Researcher: The target is 50S ribosomal protein L32 from Verrucomicrobiae.

Target sequence: MATTQERNQNRSRPTKSNSERRKRQAVHRKRLVALGMDEAVVALMSSKDVRDKLKRPAKVAKEFADKK

Starting minibinder: DLVREVKELYREAKRLFAEAKKRKNGKKAKMIESITEEIKFDFRILFDLLKDKGEGYDEEYEKKLLSFIKSDLRELRYYLQ

In silico complex, binder last:
Amino acid sequence: MATTQERNQNRSRPTKSNSERRKRQAVHRKRLVALGMDEAVVALMSSKDVRDKLKRPAKVAKEFADKK
Amino acid sequence: DLVREVKELYREAKRLFAEAKKRKNGKKAKMIESITEEIKFDFRILFDLLKDKGEGYDEEYEKKLLSFIKSDLRELRYYLQ
């Protein structure tokens, strides 16, 4: 049961870094591009806009289906 | 089984959200609130993916969301100790 590694990892990683936050945003933006949005447009969107679009993926896919 | 795993994570998350609510005026309240809102967002997206596995379903994105949720739940547990 339980290893020293698990405790050490918890102790050494208290908070998400800015780099990790950027990586997660990139994942979300890539998702919008996969749904059909233009990469340049997504790059200019605010984090709030990205999150709002992700809440309605079927709408995004329908809206941008023909742009590919 | 993915559905069972997601249900178990959500049950744990709801327990932690209730504990986080008790800490609104605490030293780390802003950070706890921020982590909590991020977890709720990720679950919202994950539930939508699982509800409709037709067009737009993306298994890789689903796995990444699950990974984000697990990491954030670990972080939340740390701050609530």
């Amino acid at each position: 049961m339980a290893t020293t590694q698990e405790r050490n990892q918890n102790r050494s990683r208290p908070t998400k870094s800015n780099s990790e936050r950027r990586k997660r945003q990139a994942v979300h933006r890539k998702r919008l591009v996969a749904l059909g949005m233009d990469e340049a447009v997504v790059a200019l969107m605010s984090s709030k806009d990205v999150r709002d679009k992700l809440k309605r993926p079927a709408k995004v896919a329908k809206e941008f289906a023909d742009k590919k | 089984d993915l559905v069972r795993e997601v249900k178990e994570l959500y049950r744990e998350a709801k327990r932690l959200f209730a504990e986080a609510k008790k800490r609104k005026n605490g030293k780390k309240a802003k950070m706890i609130e921020s982590i909590t809102e991020e977890i709720k967002f990720d679950f919202r997206i994950l539930f939508d993916l699982l509800k409709d596995k037709g067009e737009g379903y993306d298994e890789e994105y689903e796995k990444k969301l699950l990974s984000f949720i697990k990491s954030d739940l670990r972080e939340l547990r740390y701050y609530l100790q």

Modeller: Every structure and binding outcome here is a computed prediction, not a measurement.

Researcher: What does F41V+Y79Q do to the starting binder?

Modeller: Predicted binding is weaker. F41, on the binder's second helix, lies against target R51, L54 and K55, whereas the smaller valine reaches only K55. On the third helix, Q79 loses the tyrosine's hydrogen bond to target T15. Either loss could matter, and the start remains the incumbent.

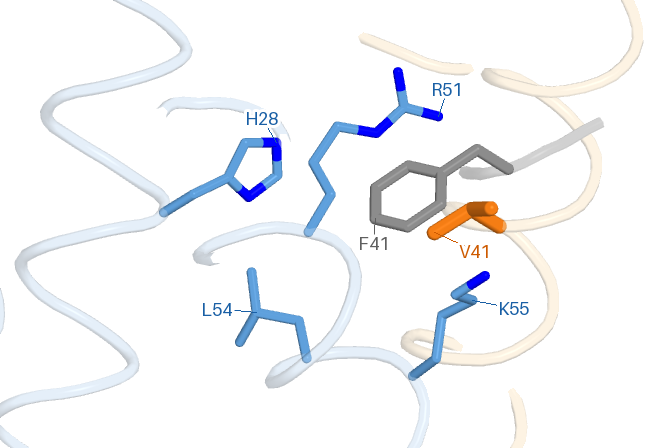
F41V beside target H28, R51, L54 and K55, with the old side chain gray, the new one orange and target residues blue. These views use one predicted model apiece and draw its polar contacts as dashes; the description keeps to bonds found in a majority of the models.

Researcher: And L49I+L65T?

Modeller: Predicted affinity is about the same, so the incumbent stays. The leucines only graze target R31 and H28, respectively, and neither replacement makes a lasting contact. There is probably little interface to lose here.

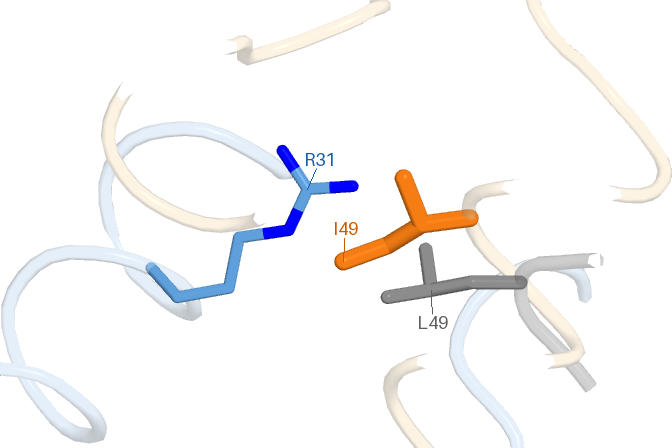
L49I near target R31.

Researcher: What about L65I+F68P?

Modeller: It is predicted to bind far worse, with no reliable placement on the target. L65 is marginal, but F68 rests on target R24 and V27. Proline removes that ring and a backbone hydrogen-bond donor, plausibly disrupting the third helix.

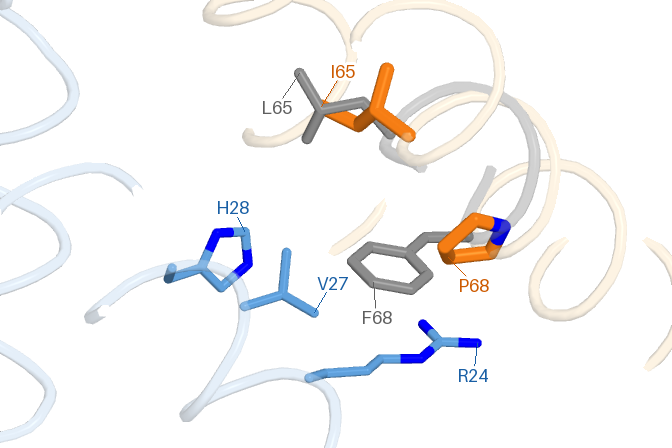
F68P+L65I laid onto the earlier design's pose, with target R24, V27 and H28.

Researcher: How does F41Y+E75Y fare?

Modeller: Predicted binding is much weaker. Y41 gains hydrogen bonds to target D52 but leaves L54. Y75, on the third helix, trades a salt bridge with target K16 for broader packing and a hydrogen bond to E20. Binder E38 also loses its bridge to target R24. The new bonds apparently fail to compensate.

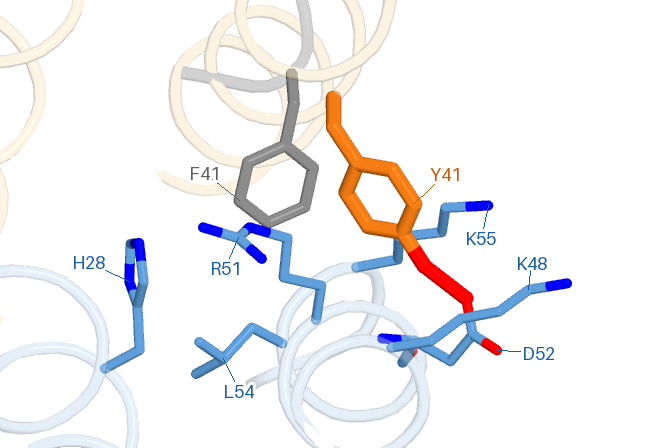
F41Y among target H28, R51, D52, L54 and K55.

Researcher: What happens with L65R+D72N?

Modeller: This mutant is expected to reduce affinity. D72, on the third helix, forms salt bridges with target K16 and R24, while neutral asparagine keeps only a hydrogen bond to R24. R65 finds no steady partner. Removing an acid and adding a base may both be costly against such a positive target.

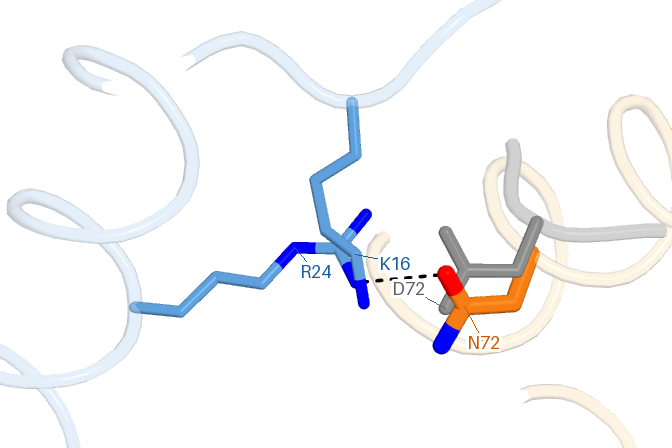
D72N with target K16 and R24.

Researcher: And I45V+D48E, on the second helix?

Modeller: It is predicted to bind better and becomes the incumbent. Valine keeps the contact with target L54 while giving up K55. D48 only brushed target K55, but the longer glutamate packs against P57. Binder F41 and F68 both gain target H28, and binder E38 switches from target K16 and R24 to R51. The pair may let the helices settle more snugly, though neither replacement can be credited alone.

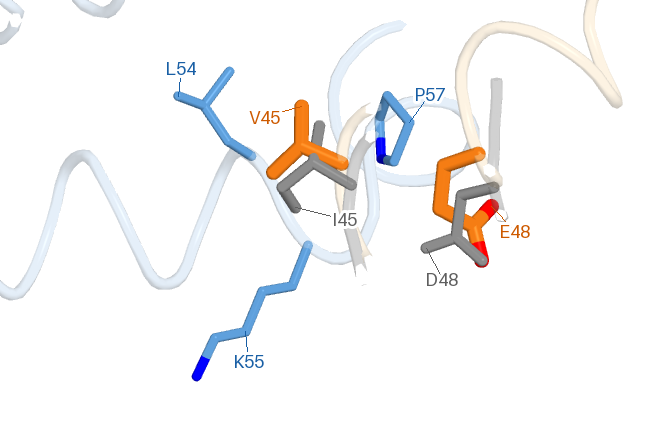
I45V+D48E with target L54, K55 and P57.

Researcher: What comes of F68D+D72Q?

Modeller: Predicted affinity is far lower. D68 forms a salt bridge with target R24 but abandons the ring's packing on R24, V27 and H28. Q72 loses both of the aspartate's bridges. A new charge pair seems a poor substitute for all that.

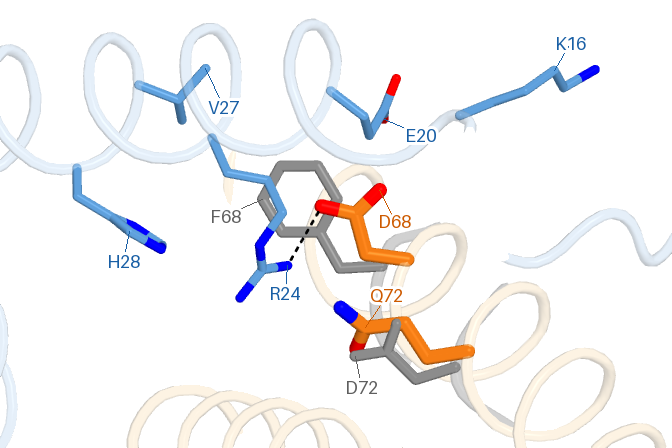
F68D+D72Q with target K16, R24, V27 and H28.

Researcher: How about E48S+Y78Q?

Modeller: It is inferior by the score. Serine still touches target P57, but Q78, near the binder's end, loses the tyrosine's packing on target R13 and P14. Binder Y79 also loses its hydrogen bond to target T15. Rings stack well on proline, so a looser hold on this loop could contribute.

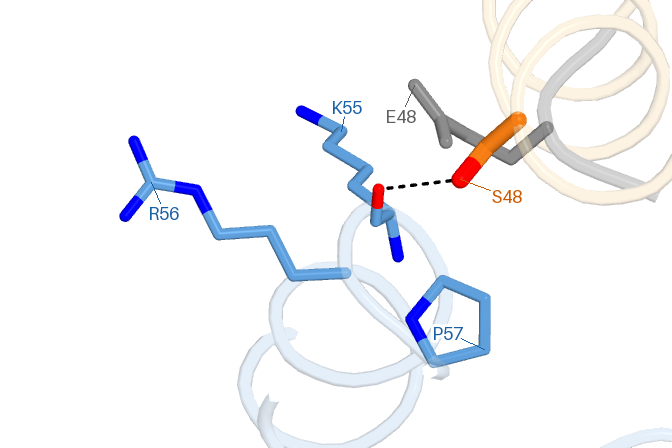
E48S near target K55, R56 and P57.

Researcher: What is the result for Y61Q+R74K?

Modeller: Binding is predicted to be far weaker, and no trustworthy pose emerges. Y61, early in the third helix, covers target V27, H28 and R31 and hydrogen-bonds to H28. Glutamine lacks that flat surface. It is the likelier cause, since R74K is conservative and R74 hardly reaches target P14.

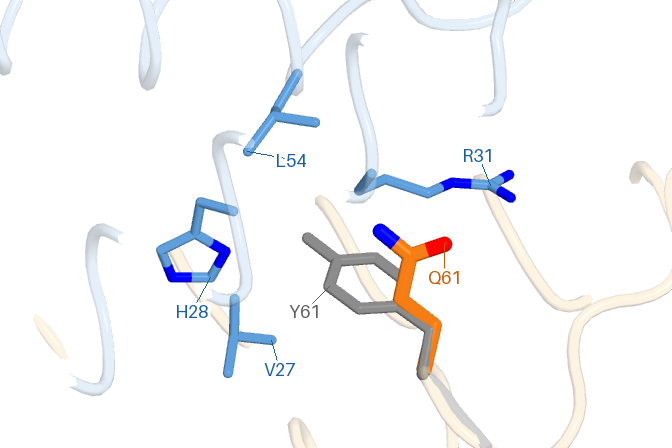
Y61Q laid onto the earlier design's pose, with target V27, H28, R31 and L54.

Researcher: And F41I+E75P?

Modeller: It is expected to reduce affinity sharply. Isoleucine keeps target R51 and K55 but misses H28 and L54. Proline gives up the glutamate's contacts with target P14, T15 and K16, and may distort the helix.

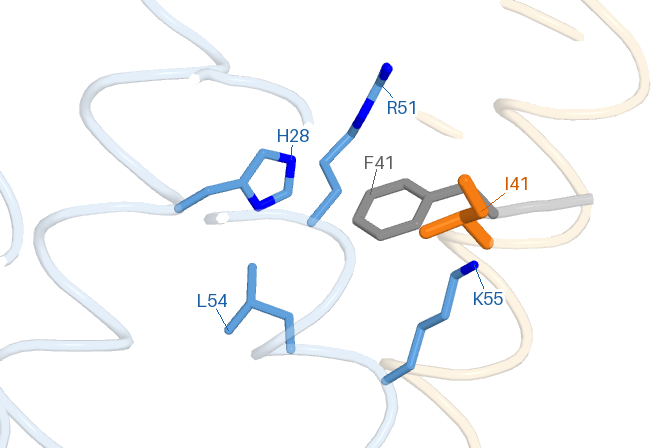
F41I with target H28, R51, L54 and K55.

Researcher: What does F68K+S71T give?

Modeller: Much lower predicted affinity. Lysine retains only target R24 of the ring's three partners, and brings a positive charge to it. T71 packs on R24 more than serine did, but the binder shifts and its R44 comes off target K55. Losing the ring probably outweighs the threonine's gain.

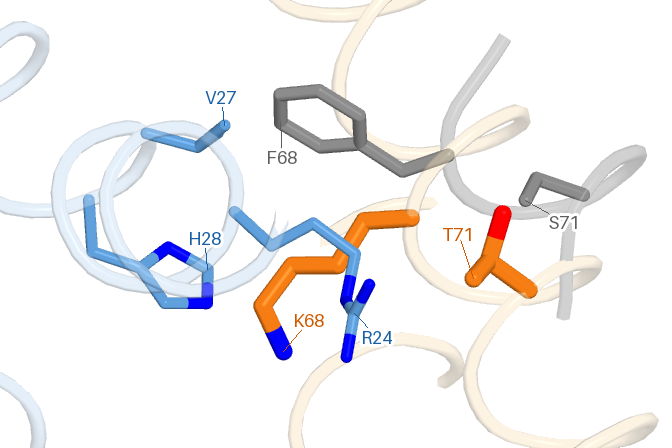
F68K+S71T with target R24, V27 and H28.

Researcher: How does F41W+G56W compare?

Modeller: It is predicted to bind worse. W56, in the loop between the second and third helices, keeps glycine's backbone hydrogen bond to target R31 and adds packing on target L35, A58 and A61. W41, despite its size, loses target H28 and L54, suggesting that shape matters more than bulk there.

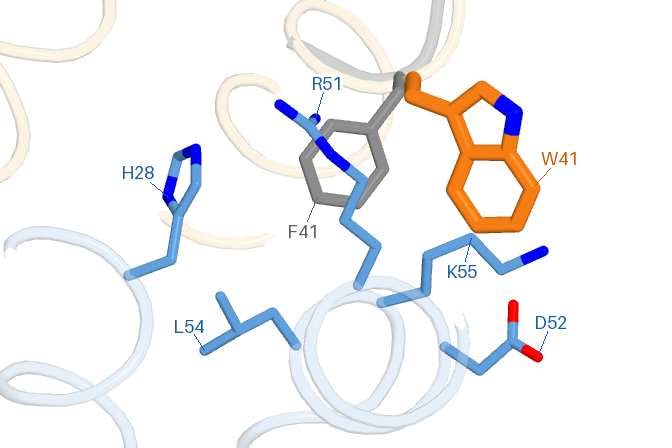
F41W with target H28, R51, D52, L54 and K55.

Researcher: And F41I+G56M?

Modeller: Predicted binding is weaker. Methionine keeps the backbone bond and reaches target L35 and A61, but isoleucine again misses H28 and L54, and the pose moves. The decline is smaller than with F41I+E75P, hinting that the proline carried its own cost or that methionine offsets some loss.

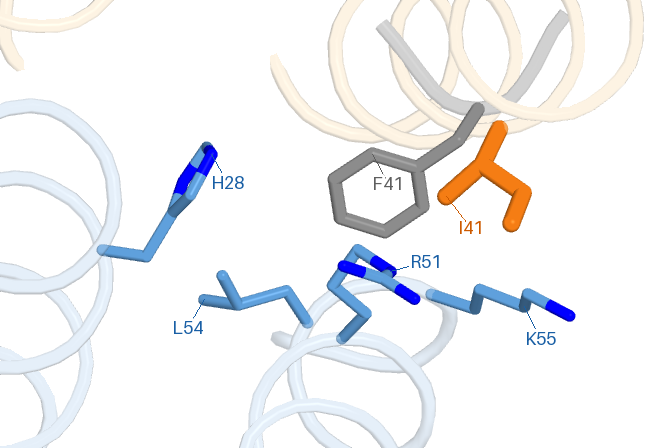
F41I beside target H28, R51, L54 and K55.

Researcher: What about E38K+F41R?

Modeller: It is far inferior by the score, with no dependable bound arrangement. Lysine replaces the acid paired with target R51, and arginine replaces the ring beside target R51 and K55. Repulsion from this basic patch is a reasonable explanation.

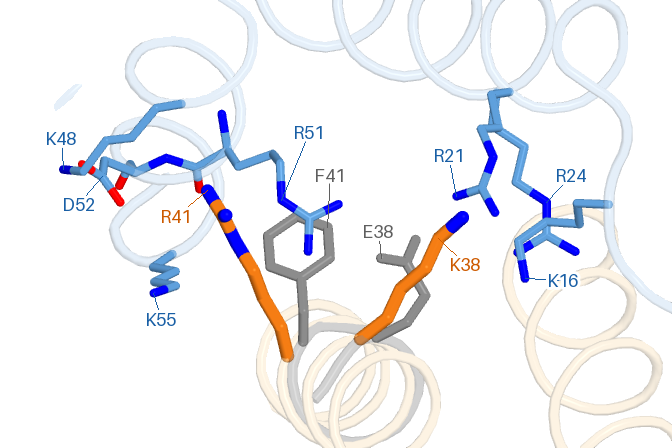
F41R+E38K laid onto the earlier design's pose, with target R24, R51, D52 and K55.

Researcher: How does D72M+E75T do?

Modeller: Predicted affinity is lower. Methionine rests on target R24 but cannot form the aspartate's salt bridges, and the short threonine loses hold of target P14, T15 and K16. Neither position now pairs with K16, and the reduced loop packing may add to the cost.

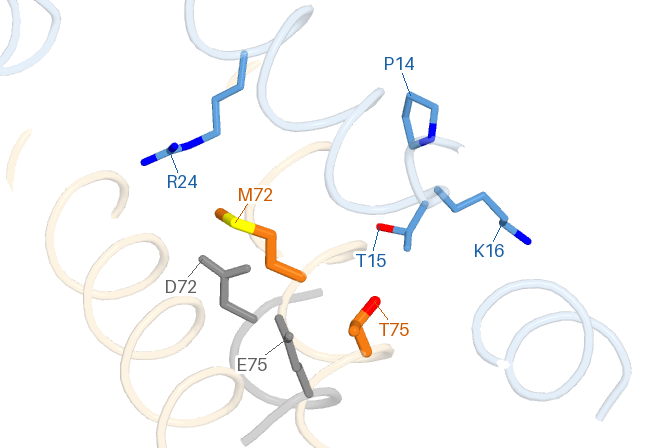
E75T+D72M with target P14, T15, K16 and R24.

Researcher: And K64D+E75M?

Modeller: It is expected to enhance affinity and takes over as the incumbent. D64, on the third helix, touches target V27 as lysine did, with a charge that should suit the basic surroundings better. Methionine keeps the packing on target P14 and T15 without the K16 bridge, so that bridge appears dispensable. Binder D58 gains a salt bridge with target R31 as binder G56 loses its bond there. The two replacements' contributions cannot be separated.

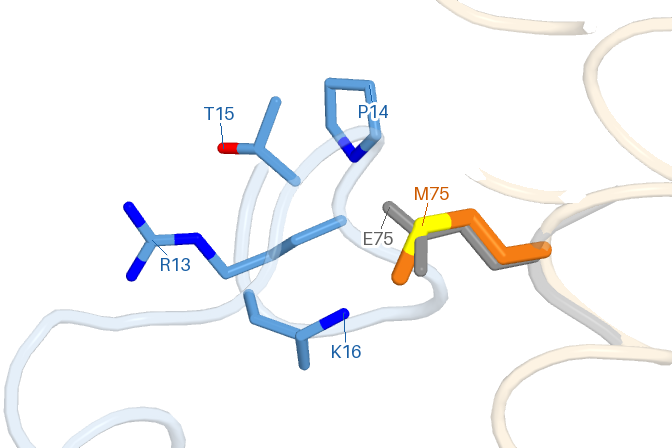
E75M with target R13, P14, T15 and K16.

Researcher: What follows from E48Q+F68I?

Modeller: It is predicted to bind much worse. Glutamine only skims target P57, and isoleucine keeps target R24 and V27 but loses H28. Binder V45 also leaves target L54. Hydrophobicity alone may be insufficient at position 68, though the lost acid could contribute too.

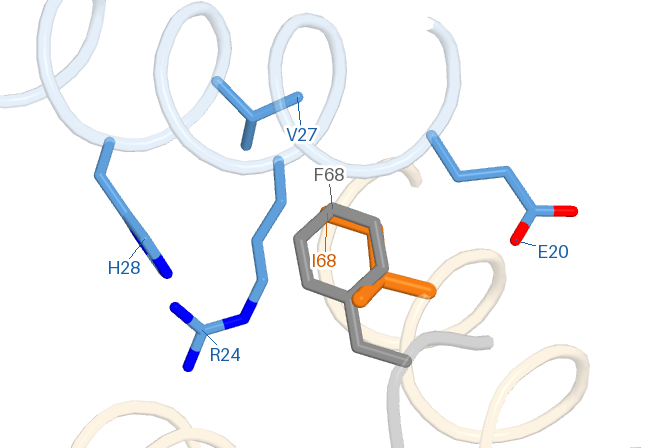
F68I with target R24, V27 and H28.

Researcher: What about E48W+M75H?

Modeller: Predicted binding is weaker. Tryptophan keeps target P57 and adds a hydrogen bond to the K55 backbone, while histidine preserves packing on target P14 and T15. Binder G56 regains target R31 as D58 loses it. These contacts do not clearly explain the decline.

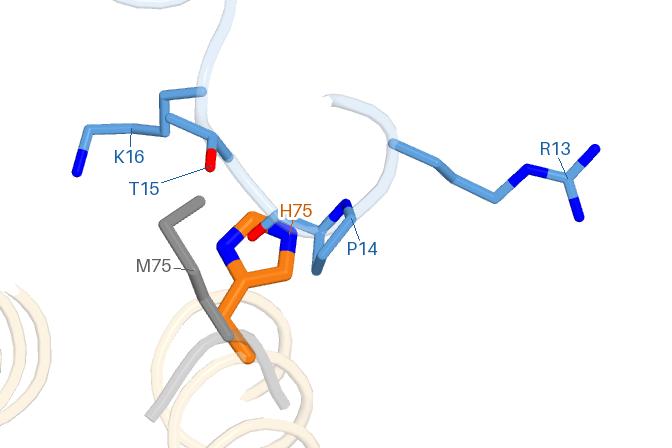
M75H with target R13, P14, T15 and K16.

Researcher: And M75D+Y78W?

Modeller: Predicted affinity is essentially unchanged, and the incumbent stays. Aspartate gives up target T15 but keeps P14 and restores the K16 salt bridge. Tryptophan extends the tyrosine's contact with target P14 to S12 and R13. This loop seems to accept more than one solution.

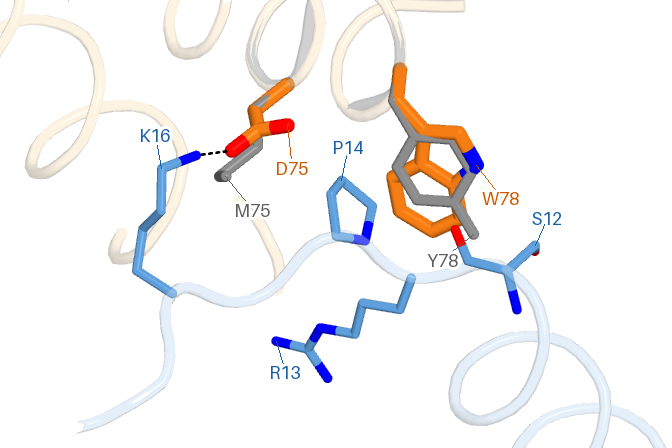
Y78W+M75D with target S12, R13, P14 and K16, the old binder laid onto the new pose.

Researcher: Which design is best overall?

Modeller: The one carrying I45V+D48E+K64D+E75M. It is predicted to bind far better than the start, with a confidently modelled interface.

Final sequence: DLVREVKELYREAKRLFAEAKKRKNGKKAKMIESITEEIKFDFRVLFELLKDKGEGYDEEYEKDLLSFIKSDLRMLRYYLQ

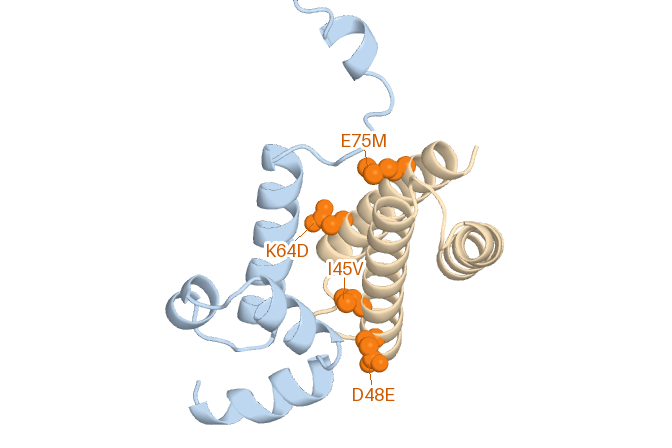
The final complex, with the target pale blue, the binder pale orange and side chains that differ from the start as orange spheres.

Researcher: What does this target want from a binder?

Modeller: The predictions favor an aromatic core flanked by acids. Binder F41 packs on target R51, L54 and K55, while binder Y61 and F68 cover the target helix from R24 to R31. Every mutant altering one of these rings has weaker predicted binding, although each also carries a second replacement.

Around them, the favored acids are binder E38 for target R24 and R51, D58 for R31, and D72 for R24, with D64 touching V27. On the second helix, the binder's compact V45 meets target L54, E48 reaches P57, and R44 bonds to the K55 backbone. For the target loop around P14, the predictions favor a ring at binder position 78 and methionine at 75, or aspartate there together with W78.

They argue against prolines in the third helix, new positive charges facing the target's basic patches, and trading the core rings' fit for extra bulk or polar contacts.